Engineer: The surface this binder covers is a stretch of strands and adjoining loops on a DUF1934 domain-containing protein from Streptococcus.

The target sequence is: MKIEITNEISSDGQLEKIKEVRDCQVYEKGDFSYLLYYNDENEKVIIKSNQSQMMMTRFSKPKTIMTFIAGQPQSFVIPTPLGLQQFQIDTHDYDFNLDDRTITLNYCLLQADGKETFATYRLEIKWYSDEQ

The starting minibinder, 86 residues long, is: QEYIDFDILGAQLLEMEPGKVIVRAKVRIKGRVEVKDFEIIKKGNEYYLKDLKSKKIYRTSEKDADKLIDYALVYKYFGKRKIPKN

Structure prediction before any mutation:
Amino acid sequence: MKIEITNEISSDGQLEKIKEVRDCQVYEKGDFSYLLYYNDENEKVIIKSNQSQMMMTRFSKPKTIMTFIAGQPQSFVIPTPLGLQQFQIDTHDYDFNLDDRTITLNYCLLQADGKETFATYRLEIKWYSDEQ
Amino acid sequence: QEYIDFDILGAQLLEMEPGKVIVRAKVRIKGRVEVKDFEIIKKGNEYYLKDLKSKKIYRTSEKDADKLIDYALVYKYFGKRKIPKN
């Protein structure tokens, strides 16, 4: 299986598009799909998703968990040597289509107090077999 | 140590370990855009930036130290353009 991740990033009037294609493993349990791949830093990433939410766990040091729920801002917290750094992830349009094997969402990344936006993202995740 | 007078335009995380954080910062100093590698140092309530090329140590505010870290973390975990070295 292959995973294709397209990330359109808008900040300061600039648009950047980043595309990543990796080998992945796919697992279904209950109403969740699990996508396991290794990113360009060779860190394991697990994307757990269903019709209402996506949870991305990145096995970095420290391990991080990003949660995306449309209409429900989520905290993202990273411990650092200088203290805990906190962000808000405000997800707008979330679509999970198992038949098309596609996840799409739009989100804003904000400061912890929700007053300033760092960037706006359009994330598209596709997974597919490269064989017959 | 003197306070650094700069505008922070962006940052990339170079290293983060217990007790150590290094960023590559894009900054504006006296109207000129520069790229500097800083170790960010917290001692109690005081914050410092060590320029790794010149070895100079500057004082900075909590706000600016947090801004550098926030930019670097956003770059690593959410993606943004890389900051070229010098």
């Amino acid at each position: 299986m292959k995973i294709e991740i397209t990330n359109e990033i808008s900040s300061d009037g600039q648009l950047e598009k980043i595309k990543e294609v990796r080998d992945c493993q796919v697992y279904e349990k209950g109403d969740f799909s699990y996508l396991l791949y290794y990113n360009d830093e060779n860190e394991k990433v697990i994307i757990k998703s269903n019709q209402s939410q996506m949870m991305m766990t990145r096995f970095s040091k420290p391990k991080t968990i990003m949660t995306f729920i449309a209409g429900q801002p989520q905290s993202f917290v990273i411990p650092t040597p200088l203290g805990l750094q906190q962000f808000q992830i405000d997800t707008h349009d979330y679509d999970f289509n198992l038949d098309d094997r596609t996840i799409t969402l739009n989100y804003c990344l904000l400061q912890a107090d929700g007053k300033e936006t760092f960037a706006t993202y359009r994330l598209e995740i596709k997974w597919y077999s490269d064989e017959q | 140590q003197e306070y650094i007078d700069f505008d922070i335009l962006g940052a990339q995380l170079l290293e983060m370990e217990p007790g150590k954080v290094i960023v590559r910062a894009k900054v504006r100093i006296k109207g000129r855009v520069e790229v500097k590698d800083f170790e960010i140092i917290k001692k109690g309530n005081e914050y410092y930036l060590k320029d790794l090329k010149s070895k100079k140590i500057y004082r900075t505010s909590e706000k600016d130290a947090d801004k550098l870290i926030d930019y670097a973390l956003v770059y690593k975990y959410f993606g943004k353009r890389k900051i070229p070295k010098n």

Analyst: That surface mixes hydrophobic and charged side chains, and the binder meets it with a helix, the following loop and a few strand residues. All structures and outcomes here are computed, with no experiment behind them. Each trial makes swaps in the baseline, the best binder so far.

Engineer: The first trial makes K26L, D66Q, V74I and K80R. Strand residue K26 has no lasting contact. On the helix, D66 grazes target Q85 and V74 rests against target F87, L109 and F118, while loop residue K80 hydrogen-bonds to target S11. Identify the impact on binding strength.

Analyst: Predicted binding strength increases, and all four swaps enter the baseline. I74 keeps the same partners, and R80 keeps the hydrogen bond while adding contact with target I9 and a salt bridge to target E16. Isoleucine's extra carbon and arginine's reach may both help.

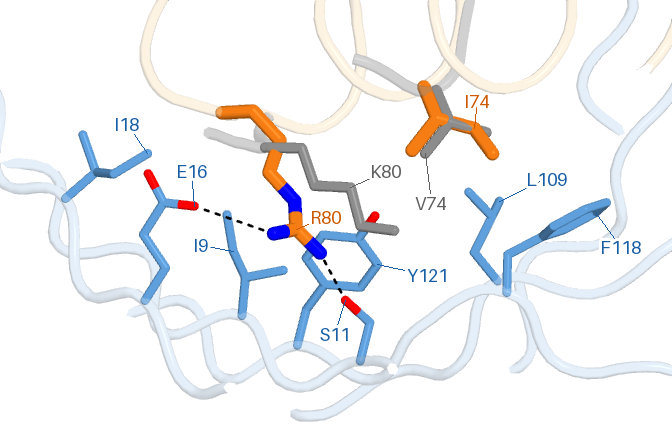
V74I and K80R near target I9, S11, E16, L109 and F118, with old side chains gray, new ones orange and target residues blue. Dashes in these pictures mark polar contacts in a single prediction; the text follows the consensus of the predictions, so the two can differ.

Engineer: Consider K20Y with L73T. Strand residue K20 brushes target P81, and helix residue L73 lies against target I78, Q85 and F87. Does this raise, lower or preserve binding?

Analyst: It lowers predicted binding. T73 hydrogen-bonds to target Q85 but loses target F87, suggesting that a short polar side chain cannot replace leucine's hydrophobic reach.

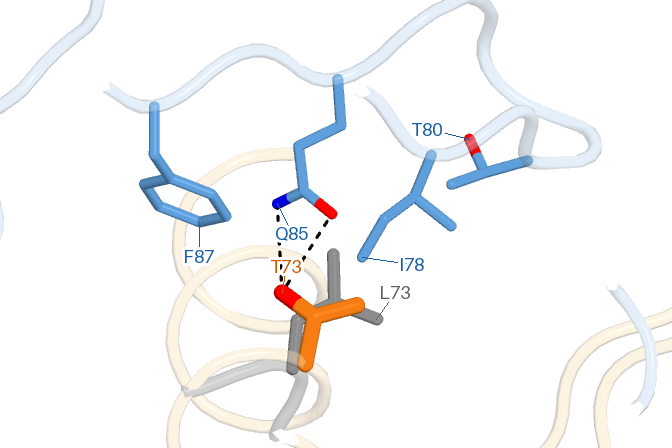
L73T beside target I78, Q85 and F87.

Engineer: What is the expected affinity change for G19N, K20E, Y71W and I74A? Binder G19 and K20 skim target P81, Y71 skims target D12, and I74 meets target F87, L109 and F118.

Analyst: A large predicted decrease. W71 reaches target F118, but A74 hardly contacts anything, and binder K76 loses its salt bridge to target E43. Alanine probably leaves the hydrophobic patch underfilled.

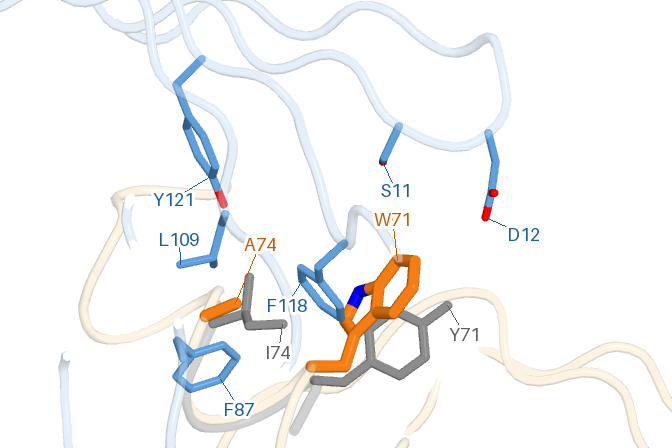
I74A and Y71W with target D12, F87, L109 and F118.

Engineer: Evaluate the effect of D70A and Y77M on affinity. On the helix, D70 lightly touches target Q85, F87 and F118, while Y77 sits against target R58, T64, F76 and I78.

Analyst: Modelled affinity falls sharply. A70 meets target F87, M77 trades target F76 and I78 for M56 and M66, and the binder shifts, its L73 losing target Q85 and F87. The tyrosine ring may help seat the helix.

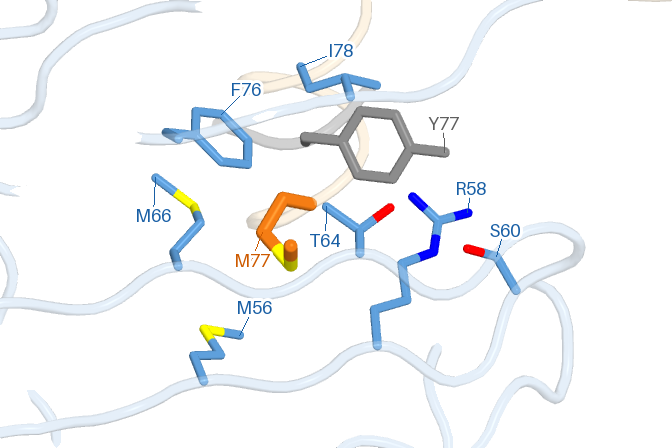
Y77M among target M56, R58, T64, M66 and F76.

Engineer: Take K76M, Y77R, F78M and G79D. Binder K76 forms salt bridges with target E41 and E43, and Y77 lies against target R58 and F76. In the loop, F78 nestles among target M66, F76, I89, Y107, L109 and Y121, and G79 grazes target N7. Is this an upgrade?

Analyst: No, it is a large predicted downgrade. The binder shifts, M76 cannot form the salt bridges, and R77 and M78 move to other partners. D79 pairs with target R58 but approaches the like-charged target E43. Emptying the hydrophobic pocket around binder F78 is one plausible cause.

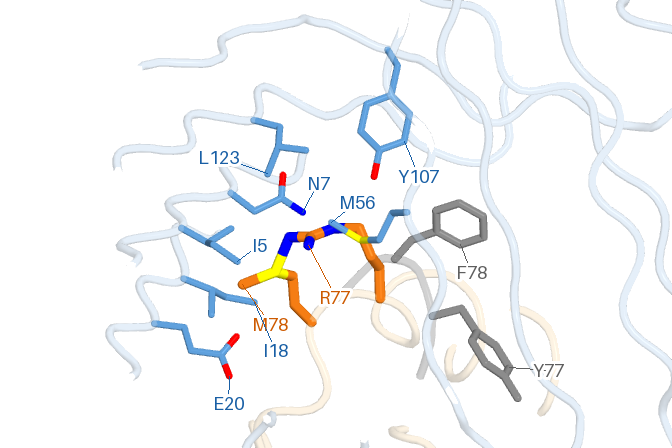
Y77R and F78M with target I5, N7, I18, M56 and L123.

Engineer: Binder K20 and Y71 only brush target P81 and D12, respectively. Do K20G and Y71N give better affinity than the baseline has?

Analyst: No, poorer predicted affinity. G20 stays marginal and N71 has no stable partner. Binder R80 loses its salt bridge and K42 its contact with target L82, so the cost may be indirect.

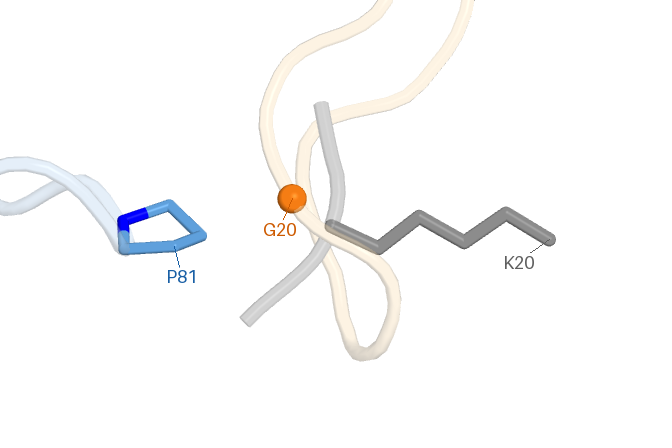
K20G near target P81.

Engineer: Identify the impact of E17D, F78L, G79Y and K82Q on binding strength. Binder F78 fills its pocket, while E17, G79 and K82 graze target P81, N7 and D40, respectively.

Analyst: Computed binding strength drops greatly, and the binder cannot be placed reliably, so there are no contacts to interpret. Leucine might underfill the pocket, or tyrosine might crowd the loop where glycine fits.

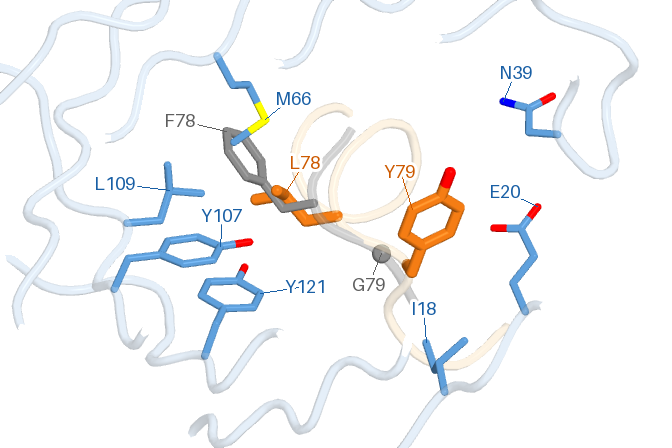
F78L and G79Y with target I18, M66, Y107 and Y121.

Engineer: Consider Y47H, L73Y, I74T and K76N. Strand residue Y47 leans on target L82, L73 and I74 share target F87, and K76 pairs with target E41 and E43. Is binding raised, lowered or preserved?

Analyst: Lowered greatly, in the prediction. The binder shifts and all those contacts go, though Y73 still meets target I78. Binder F78 also loses part of its pocket. Changing size and polarity along the helix face probably unseats it.

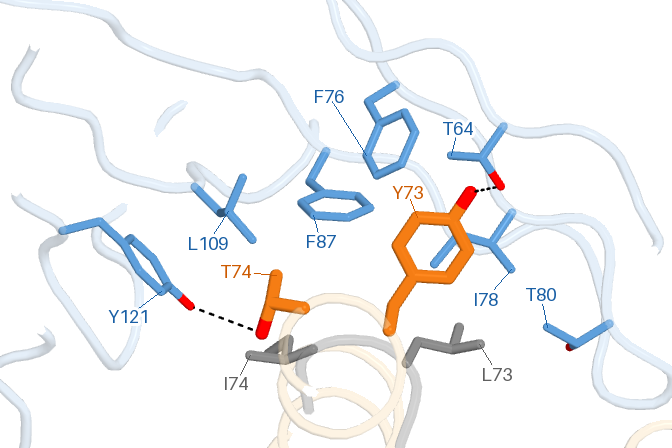
L73Y and I74T beside target I78, F87, L109 and Y121.

Engineer: What affinity change is expected for L73Y with K76H? Again, the leucine contacts target I78, Q85 and F87, and the lysine the two target glutamates.

Analyst: A large decrease is expected, with no dependable binding arrangement. Tyrosine may be too bulky, and histidine is shorter than lysine and mostly uncharged, but their effects cannot be separated.

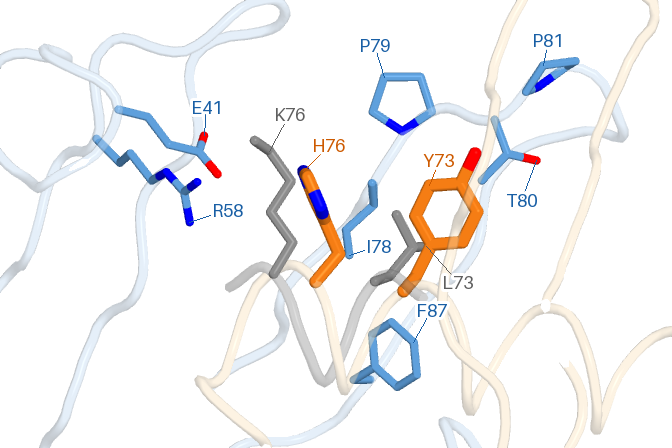
L73Y and K76H with target E41, R58, I78 and F87.

Engineer: Evaluate R32K with Q66N. Strand residue R32 has no regular partner on the target, and helix residue Q66 just reaches target Q85.

Analyst: There is no discernible effect on predicted affinity, so the baseline stays. K32 remains out of contact, and N66 hydrogen-bonds to target Q85. That bond may do little more than replace one with water.

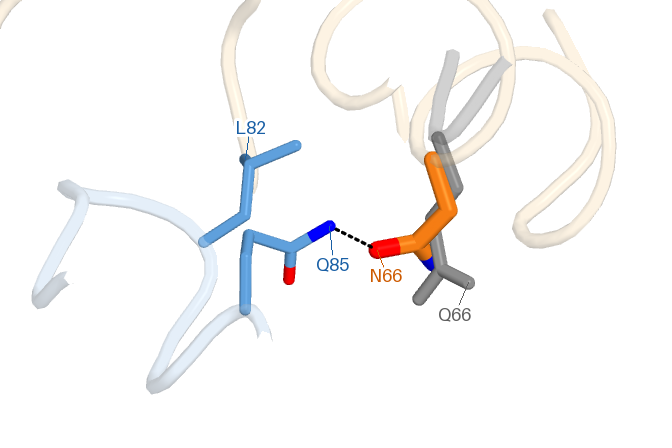
Q66N beside target L82 and Q85.

Engineer: Are Q66R, D70K, K76I and F78M together an upgrade? Binder Q66 and D70 skim target Q85, K76 holds its salt bridges, and F78 occupies its pocket.

Analyst: No, a steep downgrade in modelled binding. R66 meets target L82 and K70 pairs with target D12, but I76 keeps only a backbone hydrogen bond to target R58, and M78 leaves the pocket. The gains apparently cannot cover those losses.

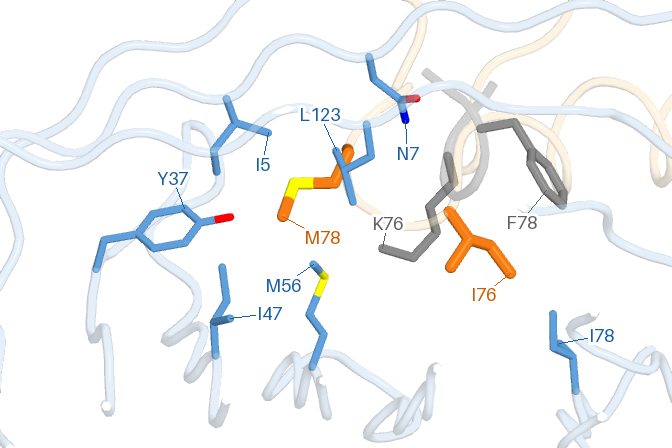
F78M and K76I near target I5, N7, M56 and L123, with the old binder laid onto the new pose.

Engineer: Strand residue V21 rests on target P81, and binder Y77 on target R58, T64, F76 and I78. Do V21F and Y77Q give better affinity?

Analyst: No, far poorer predicted affinity. F21 spreads across target T80, P81 and L82. Q77 hydrogen-bonds to target T64 but loses target R58, and binder R81 loses its salt bridge. The missing tyrosine ring is a likely cause, though bulk at 21 could contribute.

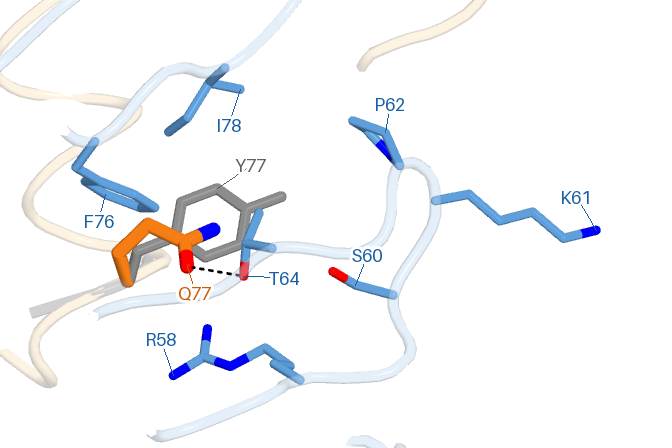
Y77Q among target R58, T64, F76 and I78.

Engineer: Identify the impact of K20Q, A65L, L73S and Y77F. Binder K20 and A65 brush target P81 and L82, respectively, while L73 and Y77 both press against target I78.

Analyst: Predicted binding strength falls steeply, and no trustworthy placement emerges. Serine probably gives up leucine's packing, echoing threonine there, so this says little about whether the tyrosine hydroxyl matters.

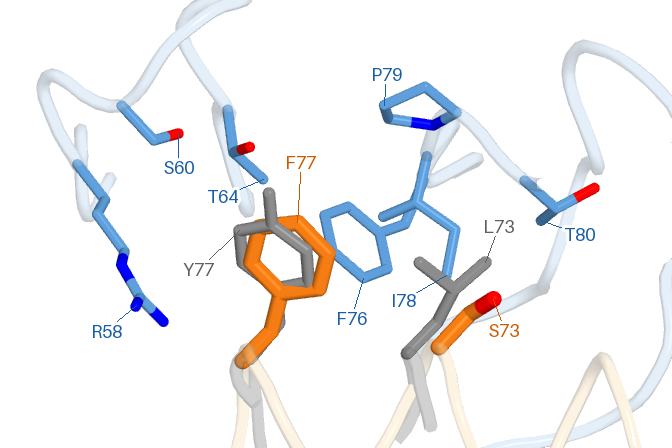
Y77F and L73S with target R58, T64, F76 and I78.

Engineer: Consider K20V with D70Q. Binder K20 has slight contact with target P81, as does D70 with target Q85, F87 and F118. Does the pair raise, lower or preserve binding?

Analyst: It raises predicted binding, and both swaps join the baseline. Q70 hydrogen-bonds to target Q85 and lies against target F87. V20 remains peripheral, though neighbouring V21 gains target L82. A longer, neutral amide plausibly suits this partly aromatic surface better than aspartate, but either swap could be responsible.

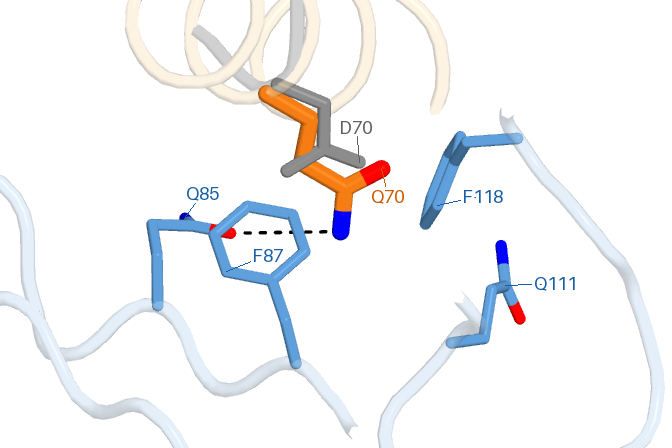
D70Q beside target Q85, F87, Q111 and F118.

Engineer: What change is expected for V20T with R32K? Binder V20 grazes target P81 and L82, and R32 has no lasting contact.

Analyst: A decrease in predicted affinity. T20 grazes only target P81, and binder R80 loses target I9 and its salt bridge. R32K also appears in a neutral trial, which casts suspicion on V20T, but the local contacts offer little explanation.

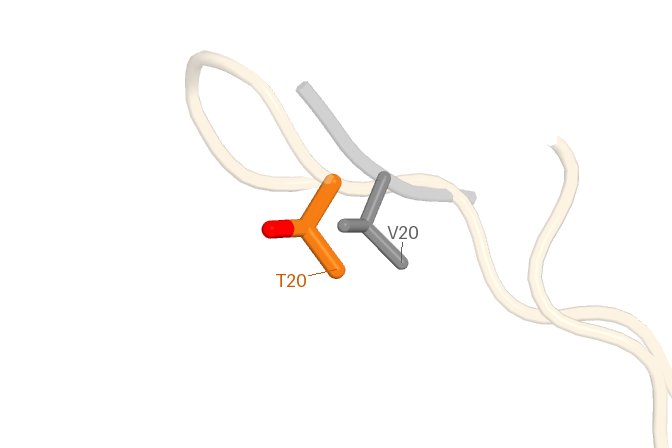
V20T, with no target residue close enough to draw.

Engineer: Evaluate E17Y, I40M, F78Q and K82G. Binder E17 and K82 skim target P81 and D40, strand residue I40 contacts target L82, and F78 sits in its pocket.

Analyst: Computed affinity decreases greatly. Y17 and M40 make only glancing contact, G82 makes nothing steady, and Q78 retains just target Y121. A polar amide is probably a poor match for that hydrophobic lining.

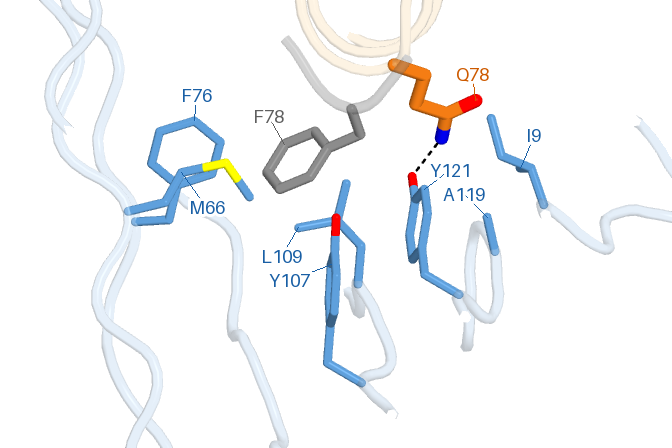
F78Q among target M66, F76, Y107, L109 and Y121.

Engineer: Is the combination of V21I, I40L, K42F and F78I an upgrade? Binder V21 and I40 lean on target L82, K42 brushes it, and F78 has its full pocket.

Analyst: No, a large predicted downgrade. I21 keeps its partners, and F42 gains target L82 as L40 loses it. Binder I78 reaches only target M66, L109 and Y121, suggesting that the pocket needs phenylalanine's size and flat shape as well as its hydrophobicity.

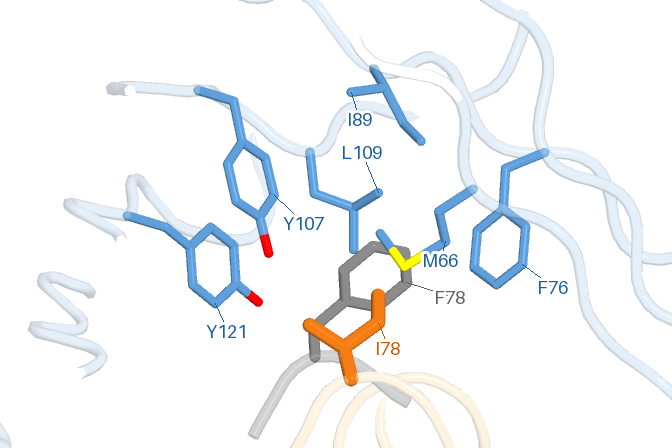
F78I with target M66, F76, I89, Y107, L109 and Y121.

Engineer: Do the loop swaps G19N and R81P give better affinity? Binder G19 grazes target P81 and L82. R81 forms a salt bridge with target E16, contacts target I18 and hydrogen-bonds to the backbone of target K17.

Analyst: No, predicted affinity is about equal, and neither is kept. N19 stays marginal, the new proline only skims target I9, S11 and F118, and binder R80 loses target I9 and S11. Fresh contacts from binder Q66 to the target L82 backbone and from I69 to target T80 may compensate, or the lost ones may be worth little.

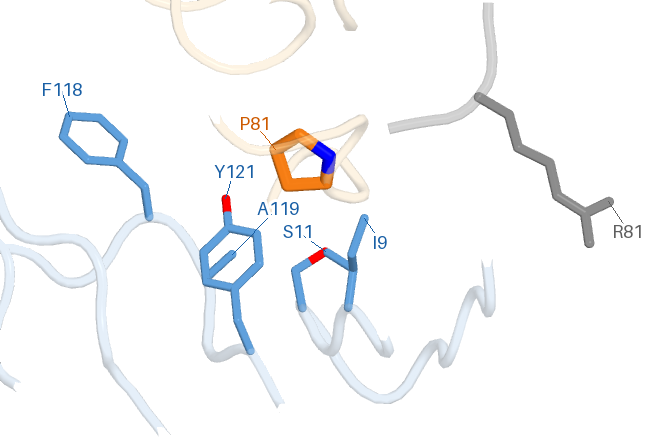
R81P near target I9, S11 and F118, with the old binder laid onto the new pose.

Engineer: Identify the impact of P18D and Y47W. Binder loop residue P18 brushes target P81, and Y47 has no steady partner in this baseline.

Analyst: Predicted binding strength is essentially unaffected, so the baseline stands. D18 is out of contact, and W47 settles against target L82. Other binder residues already cover that leucine, so another may add little.

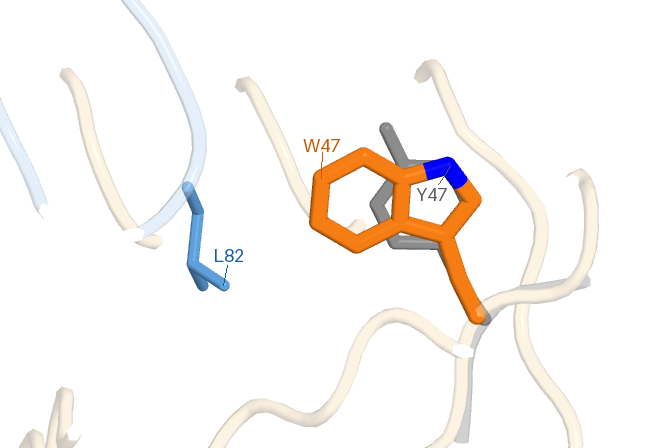
Y47W beside target L82.

Engineer: Which design comes out best overall?

Analyst: The one carrying K20V, K26L, D66Q, D70Q, V74I and K80R. Its predicted binding is far better than the starting design's, and its interface is modelled with confidence.

Its sequence is: QEYIDFDILGAQLLEMEPGVVIVRALVRIKGRVEVKDFEIIKKGNEYYLKDLKSKKIYRTSEKDAQKLIQYALIYKYFGRRKIPKN

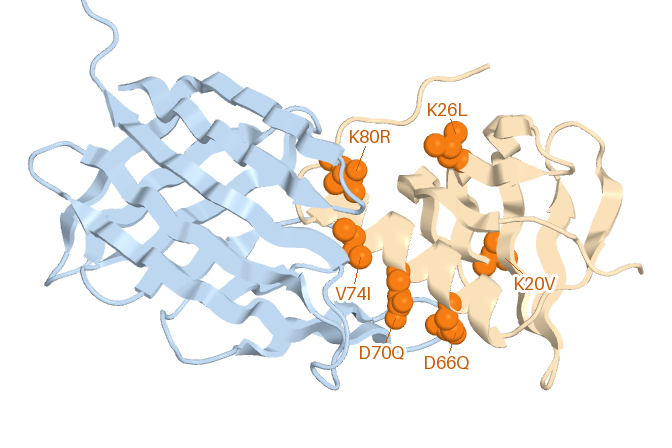
The whole final complex, with the target pale blue, the binder pale orange and side chains that differ from the start as orange spheres.

Engineer: What does this target want from a binder?

Analyst: The predictions favor a hydrophobic core with polar contacts around it, though the swaps come in groups and each position's role is inferred. At the center is phenylalanine at binder position 78, in the pocket of target M66, F76, I89, Y107, L109 and Y121. On the helix, they favor tyrosine at 77 against target R58 and F76, leucine at 73 and isoleucine at 74 around target F87, and lysine at 76 facing target E41 and E43.

Around that core, the favored design has glutamines at 66 and 70 bonding to target Q85, and arginine at 80 reaching target S11 and E16. Binder M16, V21, I40 and I69 cover the target loop from T80 to L82, with V20 nearby. Binder positions 18, 19, 32, 47, 66 and 81 tolerate some change.

The predictions argue against replacing the rings at 77 and 78, putting small polar or bulky residues at 73, shrinking 74, or removing the charge at 76. In these trials, new contacts elsewhere never make up for those changes.